# Antibody variants against a Gluconacetobacter DUF2171 protein

An aspartate in a target loop stands out at this site, surrounded by two tyrosines and a tryptophan from the antibody. The target is a DUF2171 domain-containing protein from Gluconacetobacter, possibly just one domain of it, and the binder is an antibody Fv. All structures and binding outcomes here are predictions, untested by experiment.

Target sequence: MIALSDIHAGMSVVGADGHPVGKVRSVEGATRLLLEDTPTDGDTHYLPTSHIVKITDQVHLDCPAATACTLFDQDLPAGENTT

Starting design: VH: EVQLVQSGAEVKKPGASVKVSCKASGYSFISSSWHWVRQAPGQGLEWIGYIFPKYSHTTYRRKFQGRVTMTADTSTSTVYMELSSLRSEDTAVYYCARTNVLEEDAYAFAYWGQGTLVTVSS VL: DVQVTQSPSSLSASVGDRVTITCRSSQSHKWWEDFNSLSWYLHKPGKAPQLLIYEASNRASGVPDRFSGSGSGTDFTLTISSLQPEDFATYYCQQPSWQSWTFGQGTKVEIK

In silico complex, binder last:
Amino acid sequence: MIALSDIHAGMSVVGADGHPVGKVRSVEGATRLLLEDTPTDGDTHYLPTSHIVKITDQVHLDCPAATACTLFDQDLPAGENTT
Amino acid sequence: EVQLVQSGAEVKKPGASVKVSCKASGYSFISSSWHWVRQAPGQGLEWIGYIFPKYSHTTYRRKFQGRVTMTADTSTSTVYMELSSLRSEDTAVYYCARTNVLEEDAYAFAYWGQGTLVTVSS
Amino acid sequence: DVQVTQSPSSLSASVGDRVTITCRSSQSHKWWEDFNSLSWYLHKPGKAPQLLIYEASNRASGVPDRFSGSGSGTDFTLTISSLQPEDFATYYCQQPSWQSWTFGQGTKVEIK
């Protein structure tokens, strides 16, 4: 089982293909990570926690990195974004 | 036990296409990455690309972009690689391989098919 | 654009010799500095490649302990402590990079 309390700022997030998705800046509630240094634009984005499949010294996702990037910023309140 | 069984050898003419299959047994077909790697005579291993069926994701090495297509049939647990506009330098043994993030060797090719020889000659 | 270079391209050795093969990646991105995802493979003609080492230093299941891997960042080493007759093969390293799973060019280990 995934324990979100094991996720800390600075941890790398990687896709199922081992490619980078970003670094954790913070965990927001139980539902999303705020990531920085993302490969799409180098900026911050939110990623749903539902795709986390394993936590080691890194956060591992159940999907390829490119797929994870298509999930950024979903379900944000109207008028919010990371930039 | 994960086993990968590939289709048989093929002989093709320049300009034709070839479609190689890789049937997987075991668990987690749609949640694994299925890679294709080839080796031409006297050459090293060359990664071609992969498909991740659960999200219909494909990634192809740039040199093959536009000539390669990878597909998956979840009902038969089979992945396919089709290479078009064949040339003599495409003569090689083509392998499928699997990675799965839940394994300890999550990002390494621990499971390989037996290989499929594709010969492109006039 | 990632380059993975093995050294040497080939070598001759006798049974019982210690063999060392190196792999160098041109990628030194901040992501890869602490990311030791490099794998080593053994390949013989007519057979599928065999995984030897994953994550730079972990032996795959069933791989004899004479095989060891080390290194991090851009520089990695495979060592065979005492070469056996079945170890004459071509060895490849592979390090994942963005949108690629590039192999090194290979190192052929020959008898004598």

Numbering is sequential along each chain. The aspartate is target Asp17, and its aromatic partners are VH Tyr50, VH Tyr107 and VL Trp101. Each candidate is made from, and compared with, the best design so far, called the template.

Candidate 1. VH A106W, in CDR-H3, is inferior by the score. The alanine only grazes target Lys54, and with tryptophan the complex cannot be modelled reliably. There may be too little room for an indole ring, even though alanine makes so little contact. The starting design remains the template.

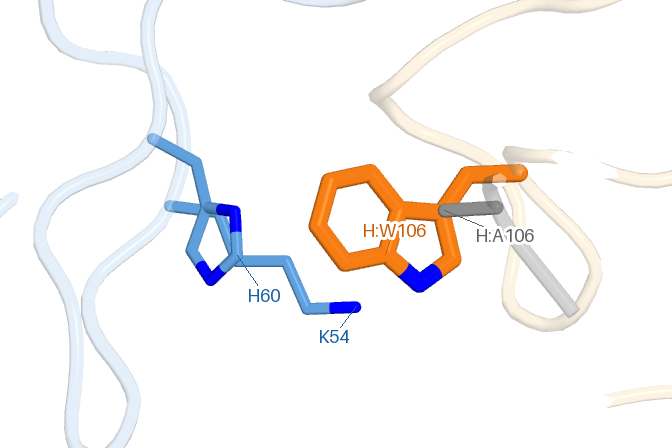
VH A106W beside target Lys54 and His60, with the old side chain gray, the new one orange and target residues blue. The close-ups each come from a single predicted structure, whose polar contacts are dashed; some don't hold up in repeat predictions, and the text doesn't count them.

Candidate 2. VL Q99D, in CDR-L3, gives much higher predicted affinity. The glutamine has a backbone hydrogen bond to target His19, whereas the aspartate holds no lasting contact. VH Tyr107 also loses its hydrogen bond to the target Gly15 backbone, and VL Trp98 stops resting against target His19 and Pro39. These changes are all losses and do not explain the gain. VL Asp99 enters the template.

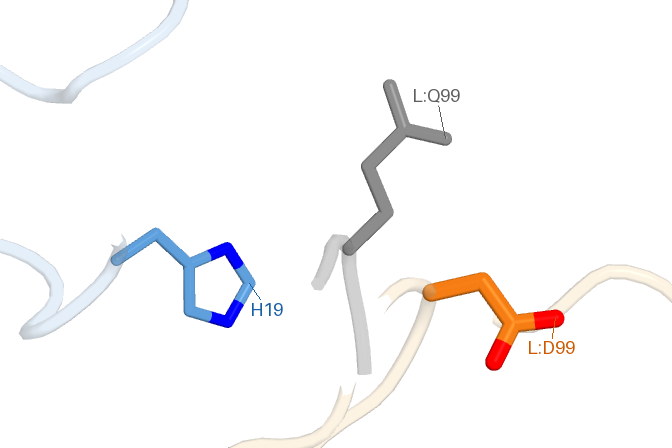
VL Q99D next to target His19.

Candidate 3. VH V101L, in CDR-H3, is far inferior by the score. Valine nestles among target Ala16, Val53 and His60 and forms a backbone hydrogen bond with target Lys54. The leucine variant has no dependable binding geometry. Both side chains are hydrophobic, which suggests that the compact, beta-branched shape of valine matters.

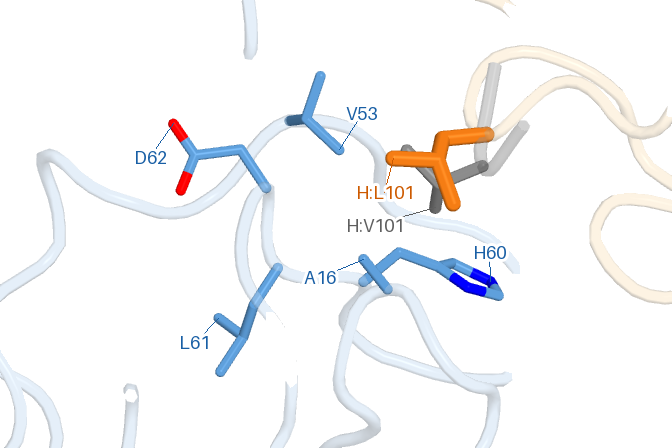
VH V101L among target Ala16, Val53, His60, Leu61 and Asp62.

Candidate 4. With VH V101P, predicted affinity is much lower. Valine's packing and its backbone bond to target Lys54 give way to an uncertain placement. Proline lacks an amide hydrogen and restricts the backbone, so it may disturb both the bond and the loop's fit. The template keeps valine.

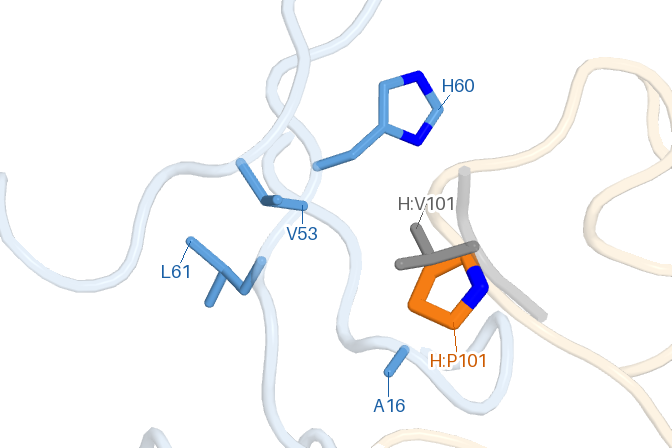
VH V101P laid onto the template's pose, with target Ala16, Val53, His60 and Leu61.

Candidate 5. VL K30E, in CDR-L1, leaves predicted affinity essentially unchanged. Lysine lies against target Asp37 and forms a salt bridge with it, while glutamate finds no regular partner. Since the charge can be reversed at no clear cost, this bridge probably contributes little, as is common for ion pairs exposed to water. The replacement is not carried forward.

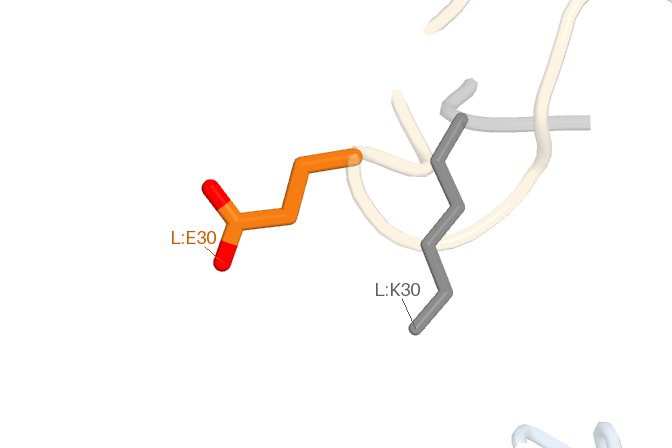
VL K30E with the old binder laid onto the new pose and no target residue close enough to draw.

Candidate 6. VH F52Y, in CDR-H2, proves far inferior by the score. Phenylalanine sits against target Ala16 and Pro64, and the tyrosine variant yields no trustworthy complex. The only addition is a hydroxyl, which may crowd this nonpolar patch or become buried without a hydrogen-bond partner.

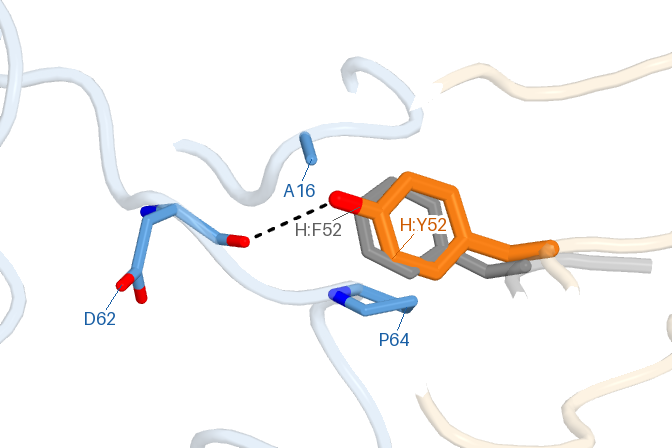
VH F52Y near target Ala16, Asp62 and Pro64.

Candidate 7. VL P96S, in CDR-L3, lowers predicted affinity. Proline brushes target Gly18 and His19, and serine brushes only His19. Elsewhere, VH Tyr107 regains its bond to the target Gly15 backbone and VL Phe35 picks up target Ser12 and Pro20, but VH Tyr55 loses its packing against target His51 and Asp62. Proline may act mainly by shaping the loop and so influencing how the whole Fv sits. It stays in the template.

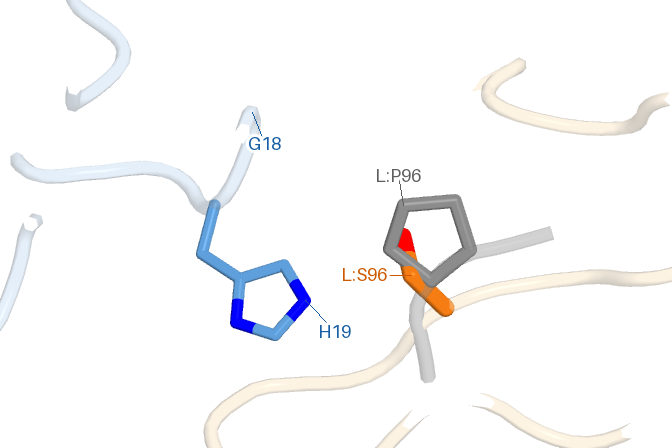
VL P96S beside target Gly18 and His19.

Candidate 8. For VH L102F, in CDR-H3, predicted affinity is far lower. Leucine leans on target Val53, but with phenylalanine no binding arrangement is predicted with confidence. A flat, rigid ring plausibly matches this small aliphatic contact less well than leucine's branched tip.

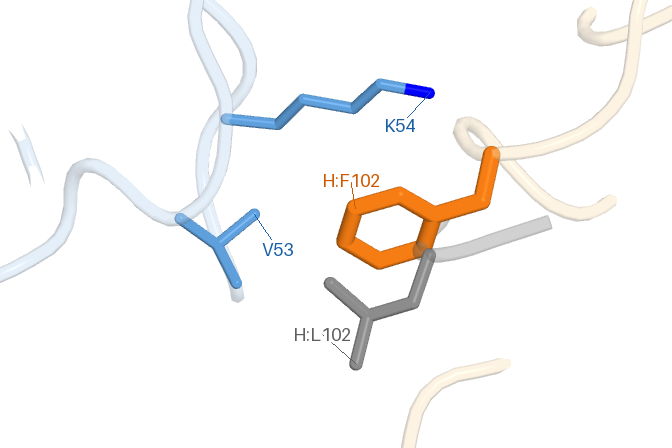
VH L102F beside target Val53 and Lys54.

Candidate 9. VH Y55L, in CDR-H2, is greatly inferior by the score. Tyrosine covers target His51, Asp62, Cys63 and Thr67 and hydrogen-bonds to Asp62. The leucine variant cannot be placed reliably. Leucine offers neither a broad ring nor a hydroxyl, and the loss of either could be responsible.

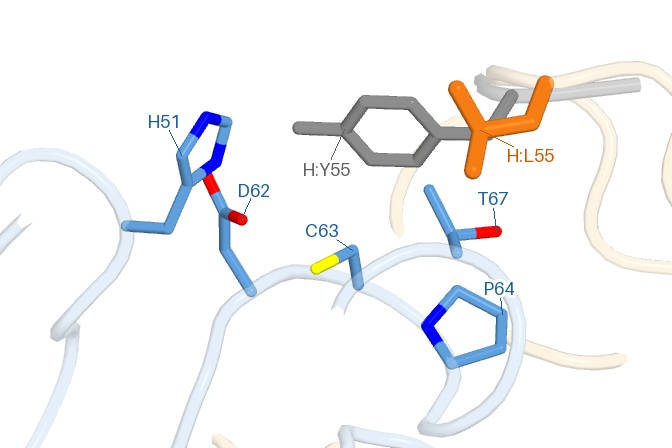
VH Y55L laid onto the template's pose, with target His51, Asp62, Cys63, Pro64 and Thr67.

Candidate 10. VH K54Y, also in CDR-H2, brings much lower predicted affinity. The binder's lysine forms a salt bridge with target Asp62, and with tyrosine the bound geometry is uncertain. The positive charge appears to matter here, unlike at VL Lys30, although the bulk of the new ring could also be at fault.

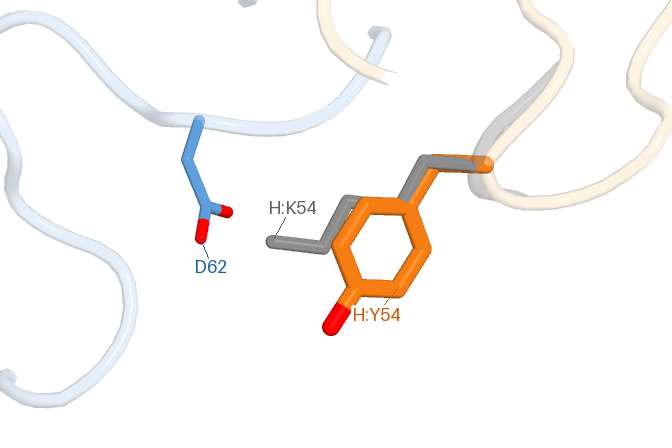
VH K54Y laid onto the template's pose, next to target Asp62.

Candidate 11. VL S37W, in CDR-L1, is superior by the score. Serine makes no consistent contact, whereas tryptophan reaches target Val14, Gly18, Gln58 and His60 and hydrogen-bonds to the Gly18 backbone. VH Tyr107 recovers its bond to the target Gly15 backbone, VL Phe35 adds target Ser12, and VL Trp98 adds target Pro20. The indole probably fills unused space, where a glycine lets it approach the target's main chain. VL Trp37 joins VL Asp99 in the template.

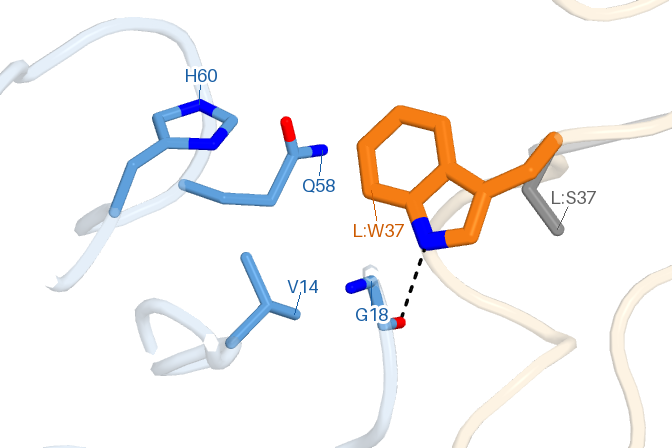
VL S37W with target Val14, Gly18, Gln58 and His60.

Candidate 12. VL W37Y has lower predicted affinity than the new template. Tyrosine touches and hydrogen-bonds to target Gln58, but gives up tryptophan's contacts with target Val14, Gly18 and His60, including the backbone bond. Target Pro20 trades VL Trp98 for VL Phe35 as a partner. A single ring seems too small to span this patch, and tryptophan stays.

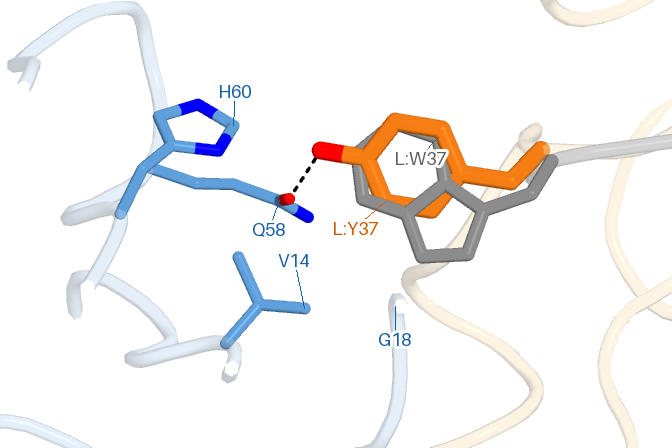
VL W37Y with target Val14, Gly18, Gln58 and His60.

Candidate 13. VH L102V comes out inferior by the score. Where leucine presses against target Val53, the shorter valine only skims target Val53 and Lys54. VL Trp98 also loses target Pro20 and Pro39. Valine is aliphatic like leucine but apparently lacks the reach.

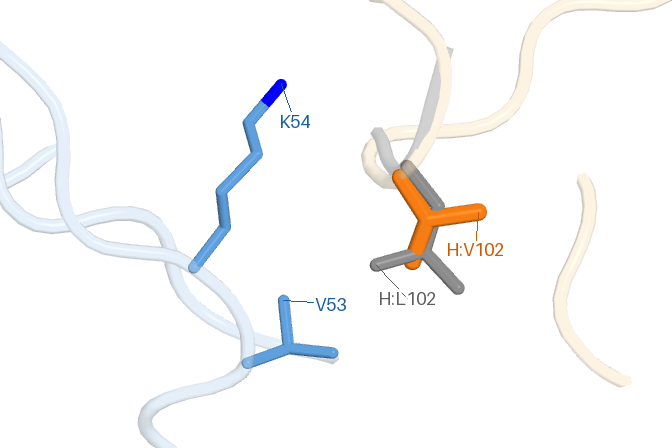
VH L102V next to target Val53 and Lys54.

Candidate 14. VH L102W lowers predicted affinity sharply. Tryptophan contacts target Val53, as leucine does, but three contacts vanish elsewhere: VH Phe52 with target Cys63, VH Val101 with target His60, and VL Trp31 with target Pro39. The large ring may keep its own contact by displacing others. Taken with phenylalanine and valine, this suggests that leucine's intermediate size fits best of those tried.

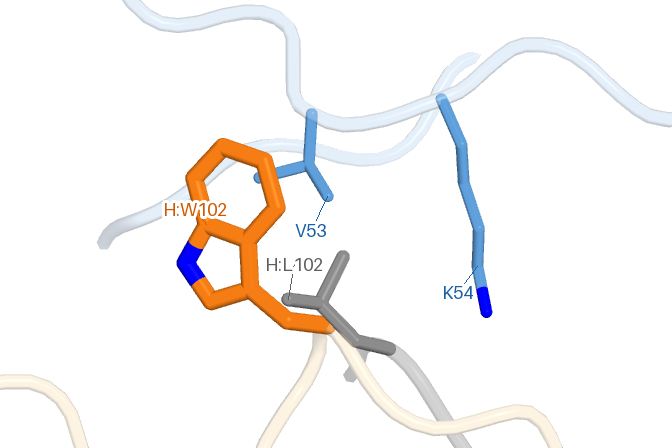
VH L102W near target Val53 and Lys54.

Candidate 15. VH H57V, in CDR-H2, is inferior to the template by the score. Histidine and valine both lie against target Pro64, but in the variant VH Phe52 loses target Cys63. The histidine ring may help position that nearby phenylalanine, though the contacts offer only this small clue.

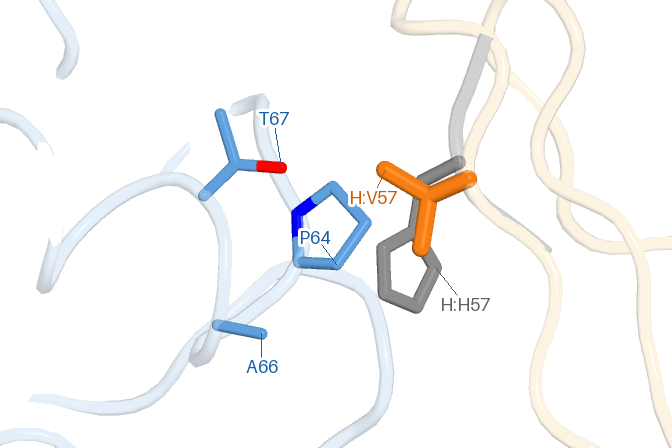
VH H57V with target Pro64, Ala66 and Thr67.

The best design overall is candidate 11, which carries VL S37W/Q99D. Its predicted affinity is much higher than that of the starting design, and its interface is modelled with confidence.

Final design: VH: EVQLVQSGAEVKKPGASVKVSCKASGYSFISSSWHWVRQAPGQGLEWIGYIFPKYSHTTYRRKFQGRVTMTADTSTSTVYMELSSLRSEDTAVYYCARTNVLEEDAYAFAYWGQGTLVTVSS VL: DVQVTQSPSSLSASVGDRVTITCRSSQSHKWWEDFNWLSWYLHKPGKAPQLLIYEASNRASGVPDRFSGSGSGTDFTLTISSLQPEDFATYYCQQPSWDSWTFGQGTKVEIK

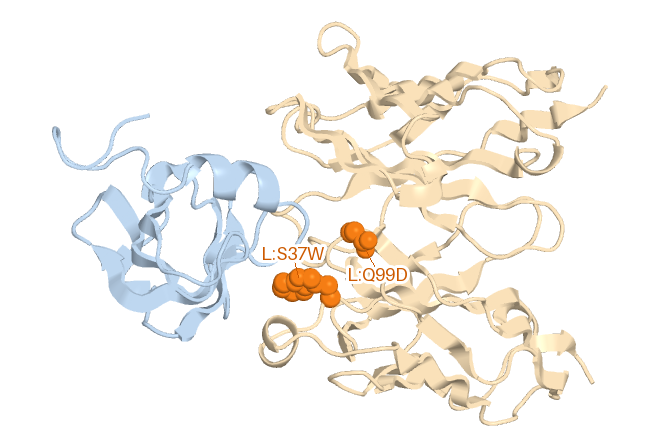
The whole final complex, with the target pale blue, the binder pale orange and the side chains of VL S37W/Q99D as orange spheres.

The predictions favor a binder that surrounds the target loop from Gly15 to Pro20 with aromatic side chains. VH Tyr50, VH Tyr107 and VL Trp101 enclose target Asp17, although no candidate tests them directly. At VL position 37, tryptophan is preferred to serine or tyrosine, apparently because it spans target Val14, Gln58 and His60 while bonding to the Gly18 backbone.

Along target Asp62 to Pro64, the predictions favor a ring without a hydroxyl at VH Phe52, a positive charge at VH Lys54, a hydrogen-bonding aromatic at VH Tyr55, and histidine over valine at VH position 57. Near target Val53 they favor closely sized aliphatic side chains, VH Val101 and VH Leu102. VL Pro96 and VL Asp99 are preferred despite little direct contact, while the charge at VL position 30 seems to matter little. The changes to avoid are added bulk at VH positions 101, 102 and 106, proline at VH 101 and a shorter side chain at VH 102.